The target here is a winged helix-turn-helix domain-containing protein from Gilvibacter; the sequence shown may be only one domain of it. Proteins with this fold are best known for binding DNA. The binder is a nanobody, a single antibody domain that reaches its target mainly through three loops, CDR1, CDR2 and CDR3. Every structure and every binding outcome below is computed by a prediction model, not measured in a laboratory.

Target sequence: MSLEIKSRIWIEKDGQTLLGHGRVQLLAAIEATGSLSAAAKSISLSYKKAWRLLDEMNTTAATPLVVTSVGGKDGGGAQLTEAGTQIVASFNHIRSECDKLLDQLSKQLPPA

Starting nanobody: EVQLVESGGGLVQAGGSLRLSCVASGIGSSLEFMAWYRQPPGNERDWVATILDGKQIYADSVKGRFTVSRDNAKNTLYLQMNSLEPEDTATYYCWDLYRSIWGQGTLVTVSS

A model of the two together, with the target as the first chain:
């Protein structure tokens, strides 16, 4: 058995949480489905909580990360903005670099 | 870099069964947050199933017919598809929600 270092990272803007693990998953699910309702369902999240997280992200960000279309009940459309797409890509890149570093450091841990 | 490779697609008659595999590799790869999507010819990509912290979630159209599972020793995600219908014809993709990475897809054709 080998020891592995685990981490949790998040991005703040002016002391406010902008993105973390769960919010990035919601953004990715929106990109994959094109709908907030479908995105929430695909990651076992209530529609109400998905809406709240989306609203919090858009309020905190300098420009909206997601735009929704007024379409009616049960799944008005949702799409990432260019800013949303870019921040998800940046977050995933950063996480990948952290994973590489932590993989190297895990190999330096003494046996336990 | 994490990579996902699907396999197991092919031609099958309606009512038949098929098991798709998705092998994950690379530093930081994991099967904690994985999904299957499909893209029917000429149509948009549809969510099929998600495995999330050991919980399986299915689209209504496949409930009772499809089962998602994983084998951590082989770092492989599976989609068992039973009672296949012509409407299940699509290219099937596995997707890493944690890193927003797609596989290249495997074609499933269900003949009547």
């Amino acid at each position: 058995m080998s020891l592995e270092i685990k981490s949790r990272i998040w991005i703040e803007k002016d002391g406010q949480t902008l993105l973390g693990h769960g919010r990035v998953q919601l953004l990715a699910a929106i990109e994959a489905t094109g709908s907030l309702s479908a995105a929430a369902k695909s990651i076992s999240l209530s529609y109400k909580k998905a809406w709240r997280l989306l609203d919090e992200m858009n309020t905190t960000a300098a420009t909206p990360l997601v735009v929704t279309s007024v379409g009616g009940k049960d799944g008005g459309g949702a799409q990432l903005t260019e800013a949303g797409t870019q921040i998800v890509a940046s977050f995933n890149h950063i996480r990948s670099e952290c994973d590489k570093l932590l993989d190297q450091l895990s190999k330096q841990l003494p046996p336990a | 870099e994490v990579q996902l490779v699907e396999s197991g697609g092919g031609l099958v008659q309606a009512g038949g069964s098929l098991r798709l595999s998705c092998v994950a590799s690379g530093i930081g790869s994991s099967l904690e947050f994985m999904a299957w999507y499909r893209q029917p010819p000429g149509n948009e990509r549809d969510w099929v199933a998600t495995i999330l912290d050991g919980k399986q979630i299915y689209a209504d159209s496949v409930k009772g017919r499809f089962t998602v599972s994983r084998d951590n020793a082989k770092n492989t995600l599976y989609l068992q598809m039973n009672s296949l219908e012509p409407e299940d014809t699509a290219t099937y993709y596995c997707w890493d929600l944690y890193r927003s990475i797609w596989g290249q897809g495997t074609l499933v054709t269900v003949s009547s």

Residues are numbered sequentially along each chain, so the numbers differ from standard antibody schemes.

In the modelled starting pose, all three loops touch the target. In CDR1, the binder's Phe33 rests against the target's His21 and Gln25, while Ile27 lies along Lys100. In CDR2, Thr50 hydrogen-bonds through its side chain to the backbone of the target's Ser42, Leu52 sits against Ile43, and Ile57 covers Ile43 and Ser44. In CDR3, Trp95 nestles against Ala28 and Ala32, Tyr98 touches His21 and Arg95, and Arg99 pairs with the target's Asp99 while its backbone hydrogen-bonds to Asn92. Framework residues Tyr37, Trp47 and Trp102 add contacts around Ala32, Thr33, Lys41 and Ser42, and Glu1 forms a salt bridge with Lys100.

This design is the first template. Each step tests a change on the current template, which is replaced only when a variant is predicted to do better.

Problem: Good or bad for binding: Ile57 to Thr in CDR2 together with Arg99 to Gly in CDR3?

Solution: Bad, and by a wide margin, according to the prediction. The template stays. Ile57 covers the target's Ile43 and Ser44, and Arg99 carries a salt bridge to Asp99. The variant has no reliable modelled pose, so its contacts can't be read. Losing greasy surface and a charge may both matter, but the pair was tested together and neither can be blamed alone.

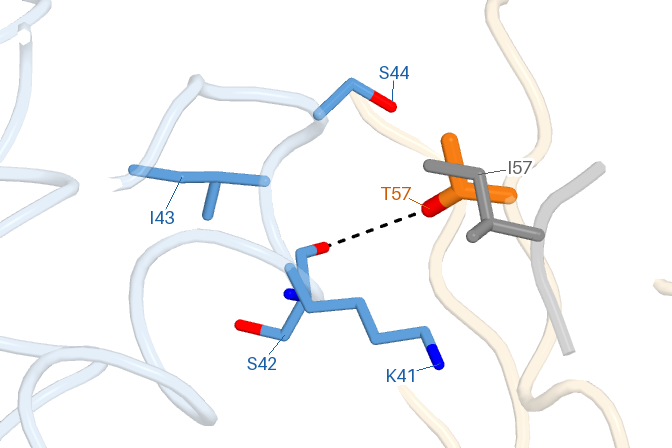
Ile57 to Thr, with the old side chain in gray, the new one in orange, and the target's Lys41, Ser42, Ile43 and Ser44 in blue. Dashes in these pictures mark polar contacts in a single prediction; the text counts only contacts that most of the models share.

Problem: Would Phe33 to Leu, in CDR1, hurt how this binder sticks to the target?

Solution: No, likely no real effect. The template is kept. Phe33 lies against the target's His21 and Gln25, and Leu33 is modelled touching the same two residues. Both side chains are hydrophobic, which probably explains why the swap is tolerated.

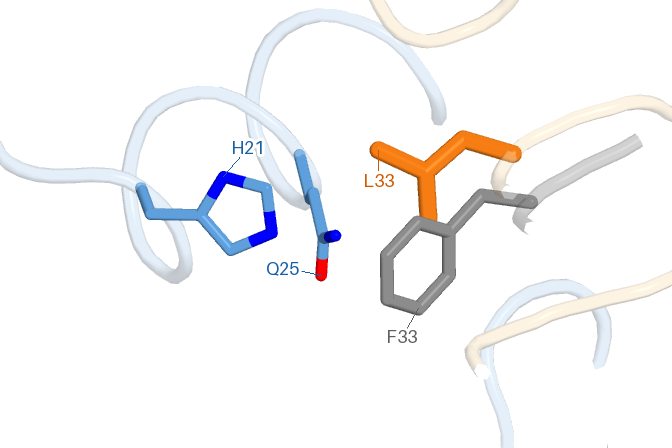
Phe33 to Leu, beside the target's His21 and Gln25.

Problem: How does Tyr98 to Gln, in CDR3, look for binding?

Solution: Unremarkable, with predicted binding about unchanged, so the template carries on. Tyr98 touches the target's His21 and Arg95; Gln98 keeps the His21 contact and gives up the one to Arg95. That lost contact apparently carries little weight in this template.

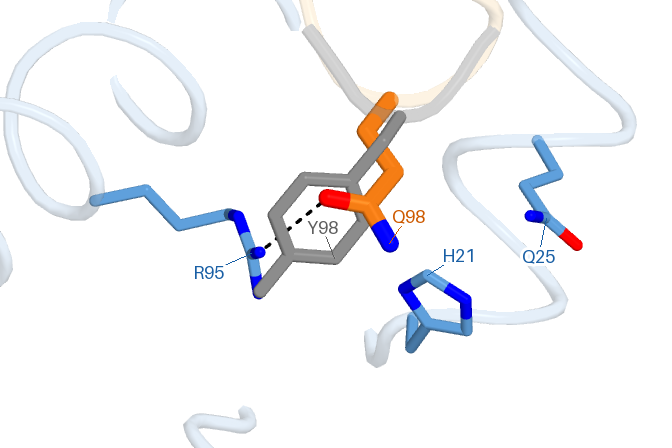
Tyr98 to Gln, near the target's His21, Gln25 and Arg95.

Problem: Does Thr50 to Pro, in CDR2, impair binding of this binder to the target?

Solution: Yes, binding is predicted to be severely impaired, and the substitution is dropped. Thr50 uses its side chain to hydrogen-bond to the backbone of the target's Ser42. Proline's side chain has no group that can form such a bond, a likely part of the problem. The variant's own pose is too uncertain to show more.

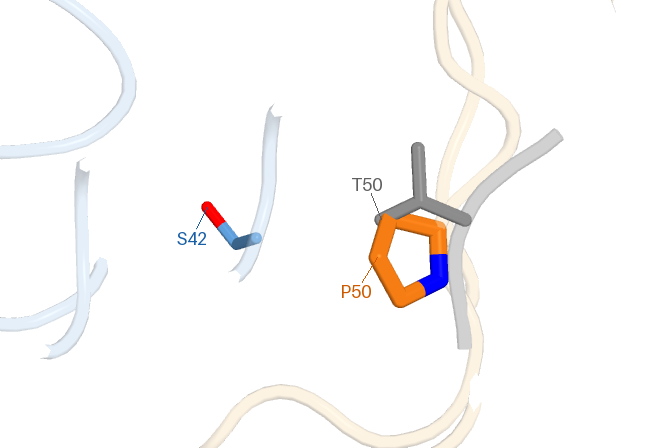
Thr50 to Pro, with the variant laid onto the earlier design's pose, beside the target's Ser42.

Problem: Good or bad for binding: Gly28 to Ala in CDR1?

Solution: Neither good nor bad, by the prediction, and the template doesn't change. Gly28 only grazes the target's Asp99, and Ala28 makes no lasting contact at all. With so little at stake here, one extra methyl group seems to be of no consequence.

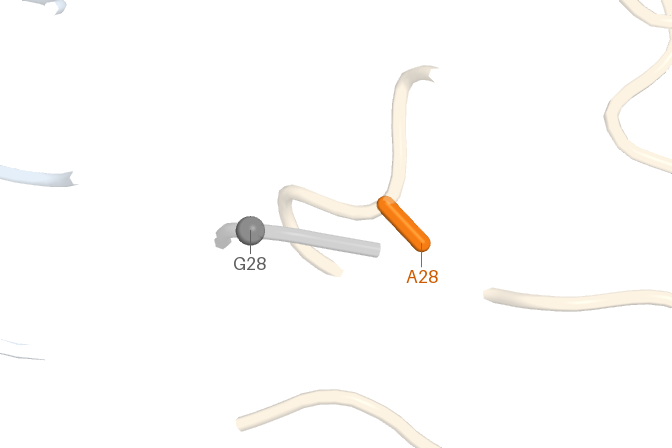
Gly28 to Ala, with the old binder laid onto the new pose; no target residue is close enough to be drawn.

Problem: Would Tyr98 to Leu hurt how this binder sticks to the target?

Solution: No, it is predicted to make little difference. The template remains. Leu98 still touches the target's His21 and Arg95, as Tyr98 does. Elsewhere, the binder's Ile27 gains a contact with the target's Asp99, while its Arg99 comes near the target's Arg95, an unfavorable meeting of like charges. After Gln, this is a second sign that position 98 is forgiving in this template.

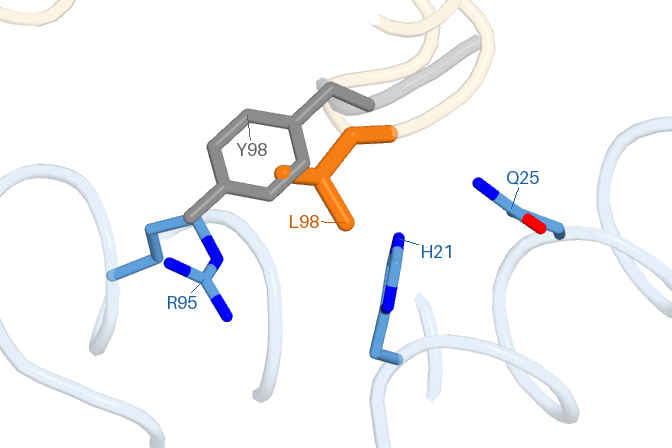
Tyr98 to Leu, near the target's His21, Gln25 and Arg95.

Problem: How does Leu52 to Phe, in CDR2, look for binding?

Solution: Poor; binding is predicted to deteriorate sharply, so Leu52 stays. It sits against the target's Ile43. Phe is also hydrophobic but larger, so a lack of room is a reasonable guess. With no dependable pose for the variant, it remains a guess.

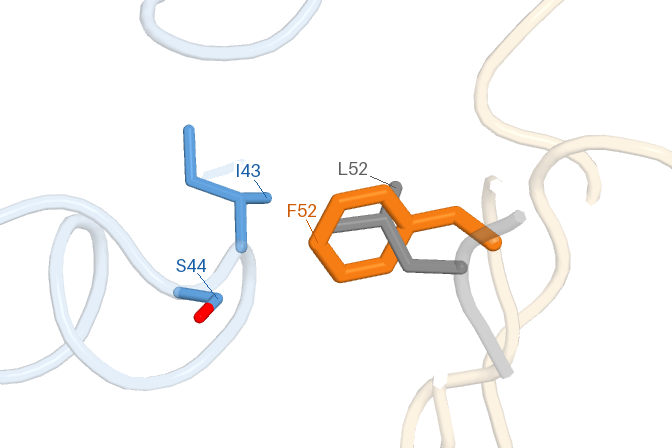
Leu52 to Phe, beside the target's Ile43 and Ser44.

Problem: Does Ser30 to Gly together with Phe33 to Trp, both in CDR1, impair binding of this binder to the target?

Solution: No, the pair is predicted to improve binding, and both substitutions enter the template. Neither Ser30 nor Gly30 has a stable contact with the target. Trp33 touches His21 and Gln25, just as Phe33 did, but offers a larger aromatic surface. That may be the source of the gain, though the two changes were never separated.

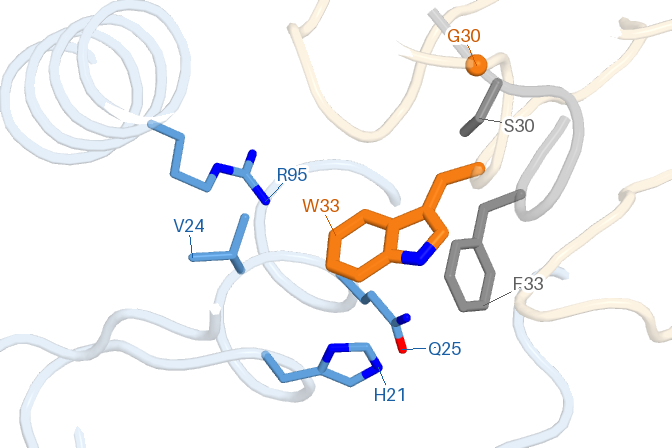
Phe33 to Trp and Ser30 to Gly, near the target's His21, Val24, Gln25 and Arg95.

Problem: Good or bad for binding: Asp53 to Glu in CDR2?

Solution: Bad, by the prediction, though not drastically so. The template keeps Asp53, which hydrogen-bonds to the target's His21. Glu53 has the same charge on a longer side chain, yet holds no steady contact. The extra length probably suits this spot poorly. A new contact between the binder's Trp95 and the target's Ala29 doesn't make up for it.

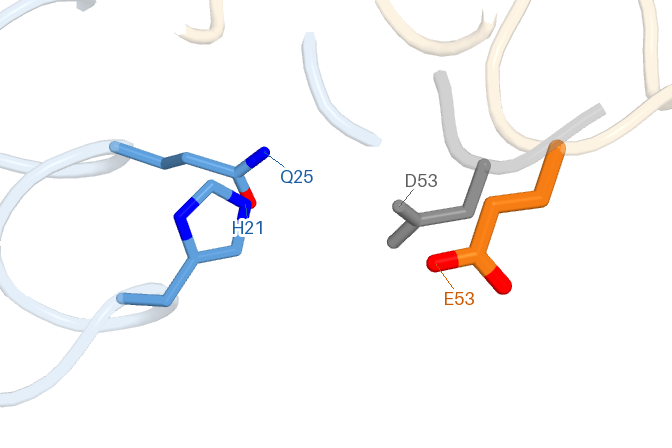
Asp53 to Glu, beside the target's His21 and Gln25.

Problem: Would Ser100 to Arg, in CDR3, hurt how this binder sticks to the target?

Solution: No, it should help, actually, and the modelled gain makes this variant the new template. Ser100 hydrogen-bonds to the target's Asn92. Arg100 instead forms a salt bridge with Glu31 and lies along Val88. Pairing opposite charges is a likely benefit. Around it, the binder's Trp33 reaches Val24, Leu97 meets Ala28, and Tyr98 trades a hydrogen bond to Asp99 for one to the backbone of Asn92.

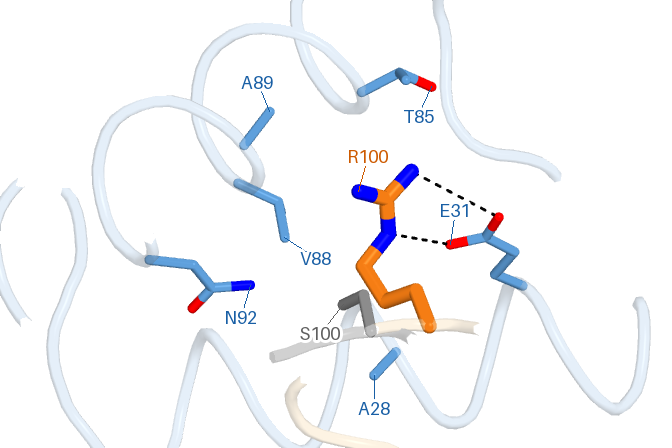
Ser100 to Arg, among the target's Ala28, Glu31, Thr85, Val88, Ala89 and Asn92.

Problem: How does Thr50 to Ile together with Leu52 to Val, both in CDR2, look for binding?

Solution: Poor; binding is predicted to fall steeply, and neither substitution is kept. In the template, Thr50 bonds to the backbone of the target's Ser42, and Leu52 covers Gln25 and Ile43. Ile50, like the Pro tried earlier, can't make that side-chain hydrogen bond, while Val52 is shorter than Leu. Either could contribute, but the pose is unreliable and the effects can't be divided.

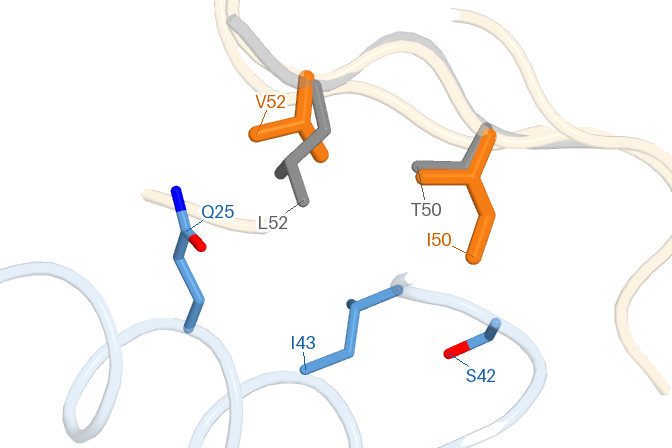
Leu52 to Val and Thr50 to Ile, with the variant laid onto the earlier design's pose, near the target's Gln25, Ser42 and Ile43.

Problem: Does Tyr98 to Thr impair binding of this binder to the target?

Solution: No, it is predicted to improve binding, and Thr98 joins the template. Tyr98 touches the target's Asn92 and hydrogen-bonds to it through both side chain and backbone; Thr98 retains only the backbone bond. The gains lie elsewhere: the binder's Glu32 forms a salt bridge with Arg95, Asp53 rests on His21, and Arg100 lies closer along Glu31. The smaller side chain may allow these contacts, which would outweigh those lost.

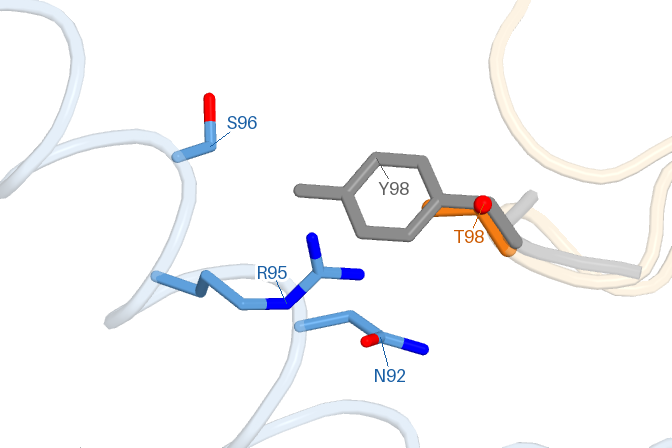
Tyr98 to Thr, near the target's Asn92, Arg95 and Ser96.

Problem: Good or bad for binding: Glu32 to Gly in CDR1?

Solution: Bad, with a large predicted loss, so Glu32 remains. It holds the salt bridge to the target's Arg95. Gly32 has no side chain to replace it, and the neighboring Trp33 also loses its contact with Arg95. The missing negative charge is the likeliest cause.

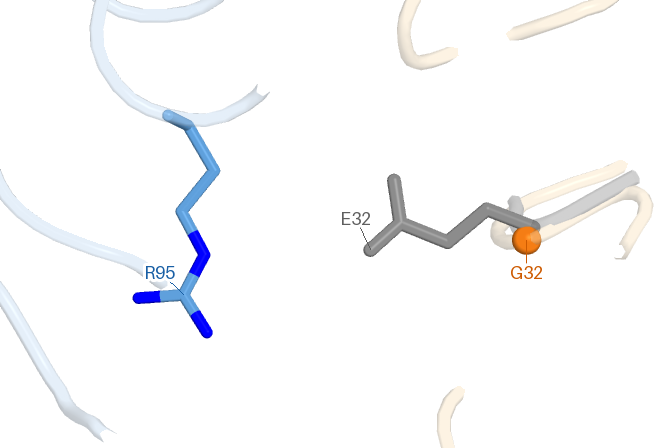
Glu32 to Gly, beside the target's Arg95.

Problem: Would Leu52 to Asn hurt how this binder sticks to the target?

Solution: Yes, it's predicted to hurt badly, and the template is unchanged. Leu52 lies against the target's Gln25; Asn52, which is polar, finds no steady partner. Trp33 shifts too, leaving His21, Val24 and Arg95 for Ile43. New contacts to Ala28 from the binder's Trp95 and Arg100 don't rescue the design. Losing a hydrophobic side chain here probably disturbs more than its own contact.

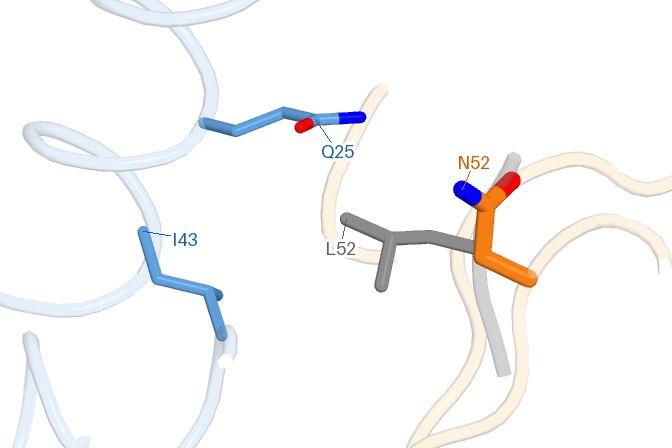
Leu52 to Asn, near the target's Gln25 and Ile43.

Problem: How does Arg100 to Lys look for binding?

Solution: Poor; binding is predicted to deteriorate greatly, and Arg100 is retained. This is puzzling, because Lys100 keeps both the salt bridge to the target's Glu31 and the contact with Val88. What disappears lies elsewhere: Asp53 no longer touches His21, nor Trp95 Glu31. Those losses hardly account for so large a drop. Positive charge alone evidently isn't enough here, but the contacts don't say why.

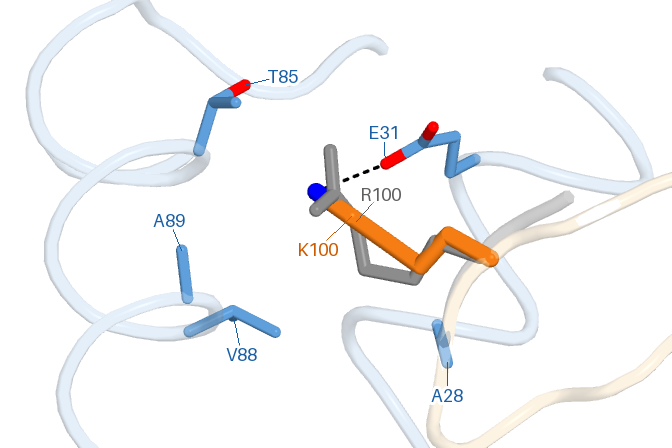
Arg100 to Lys, among the target's Ala28, Glu31, Thr85, Val88 and Ala89.

Problem: Does Leu97 to His, in CDR3, impair binding of this binder to the target?

Solution: Yes, binding is predicted to be heavily impaired, so Leu97 stays. His97 still touches the target's Ala28, as Leu97 does, but the surroundings change. Glu32 loses its salt bridge to Arg95, and Trp33 leaves His21 and Arg95 for Ala28. A more polar side chain may suit this spot less well.

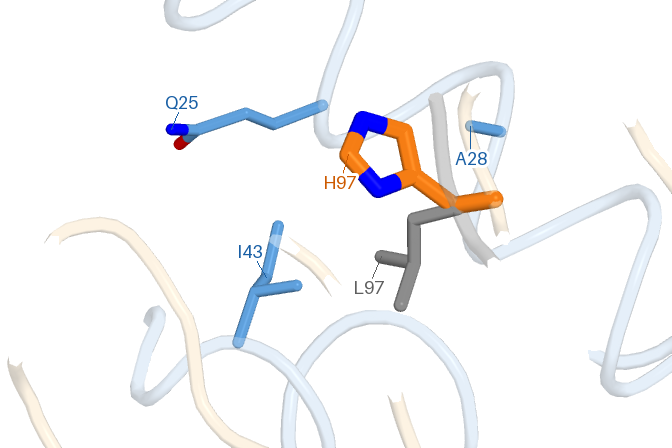
Leu97 to His, near the target's Gln25, Ala28 and Ile43.

Problem: Good or bad for binding: Leu52 to Pro?

Solution: Bad, again by a wide predicted margin, and the template stands. Pro52 loses Leu52's contact with the target's Gln25. As with Asn52, Trp33 swaps His21, Val24 and Arg95 for Ile43. The likely lesson is that Leu52 helps keep Trp33 in place.

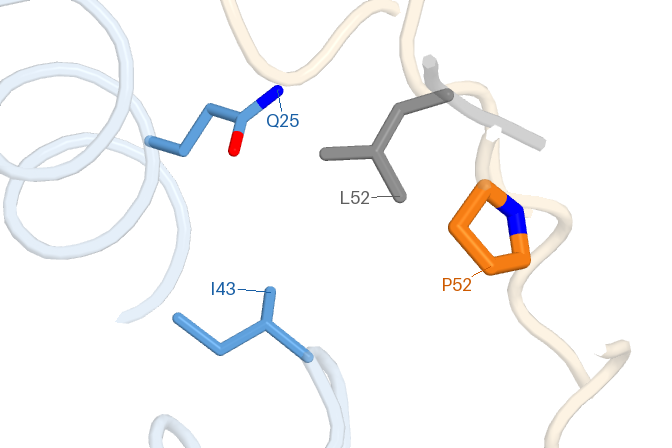
Leu52 to Pro, beside the target's Gln25 and Ile43.

The last template is therefore the best design overall. It combines Ser30 to Gly, Phe33 to Trp, Tyr98 to Thr and Ser100 to Arg, and is predicted to bind far better than the starting nanobody.

Final nanobody: EVQLVESGGGLVQAGGSLRLSCVASGIGSGLEWMAWYRQPPGNERDWVATILDGKQIYADSVKGRFTVSRDNAKNTLYLQMNSLEPEDTATYYCWDLTRRIWGQGTLVTVSS

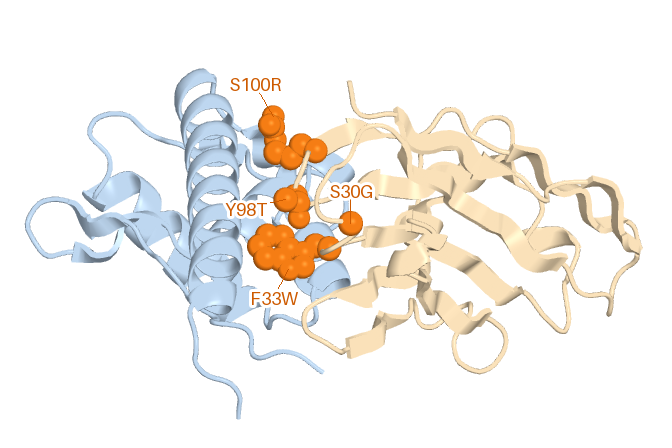
The whole final complex, with the target in pale blue, the binder in pale orange, and the side chains that differ from the start as orange spheres.

What does this target want from a binder? The predictions favor a broad aromatic side chain at position 33, set against the target's His21, Val24, Gln25 and Arg95, though Trp33 was only tested alongside Gly30. They favor Leu at 52, where Phe, Asn and Pro all fare far worse, as does Val when paired with a change at 50. Position 50 seems to need a side chain that can hydrogen-bond to the backbone of Ser42; Pro fails there, and so does Ile, in that same pair.

Charge matters at the edges. Glu32 answers the target's Arg95, Asp53 suits His21 better than the longer Glu, and Arg100 faces Glu31, where Lys is no substitute. Leu97 should stay hydrophobic beside Ala28. Position 98 is more flexible: Gln and Leu change little in the first template, while the small Thr helps once Arg100 is present.

Avoid removing the charge at 32, placing polar residues or proline at 52, or trading away Thr50's hydrogen bond. Be wary of changing Ile57 and Arg99 together, since that pair fares badly and its parts remain untested. Tyr37, Trp47, Trp95 and Trp102 also line the modelled interface, against Glu31, Ala32, Thr33, Lys41 and Ser42, but they were never varied, so their importance is only presumed.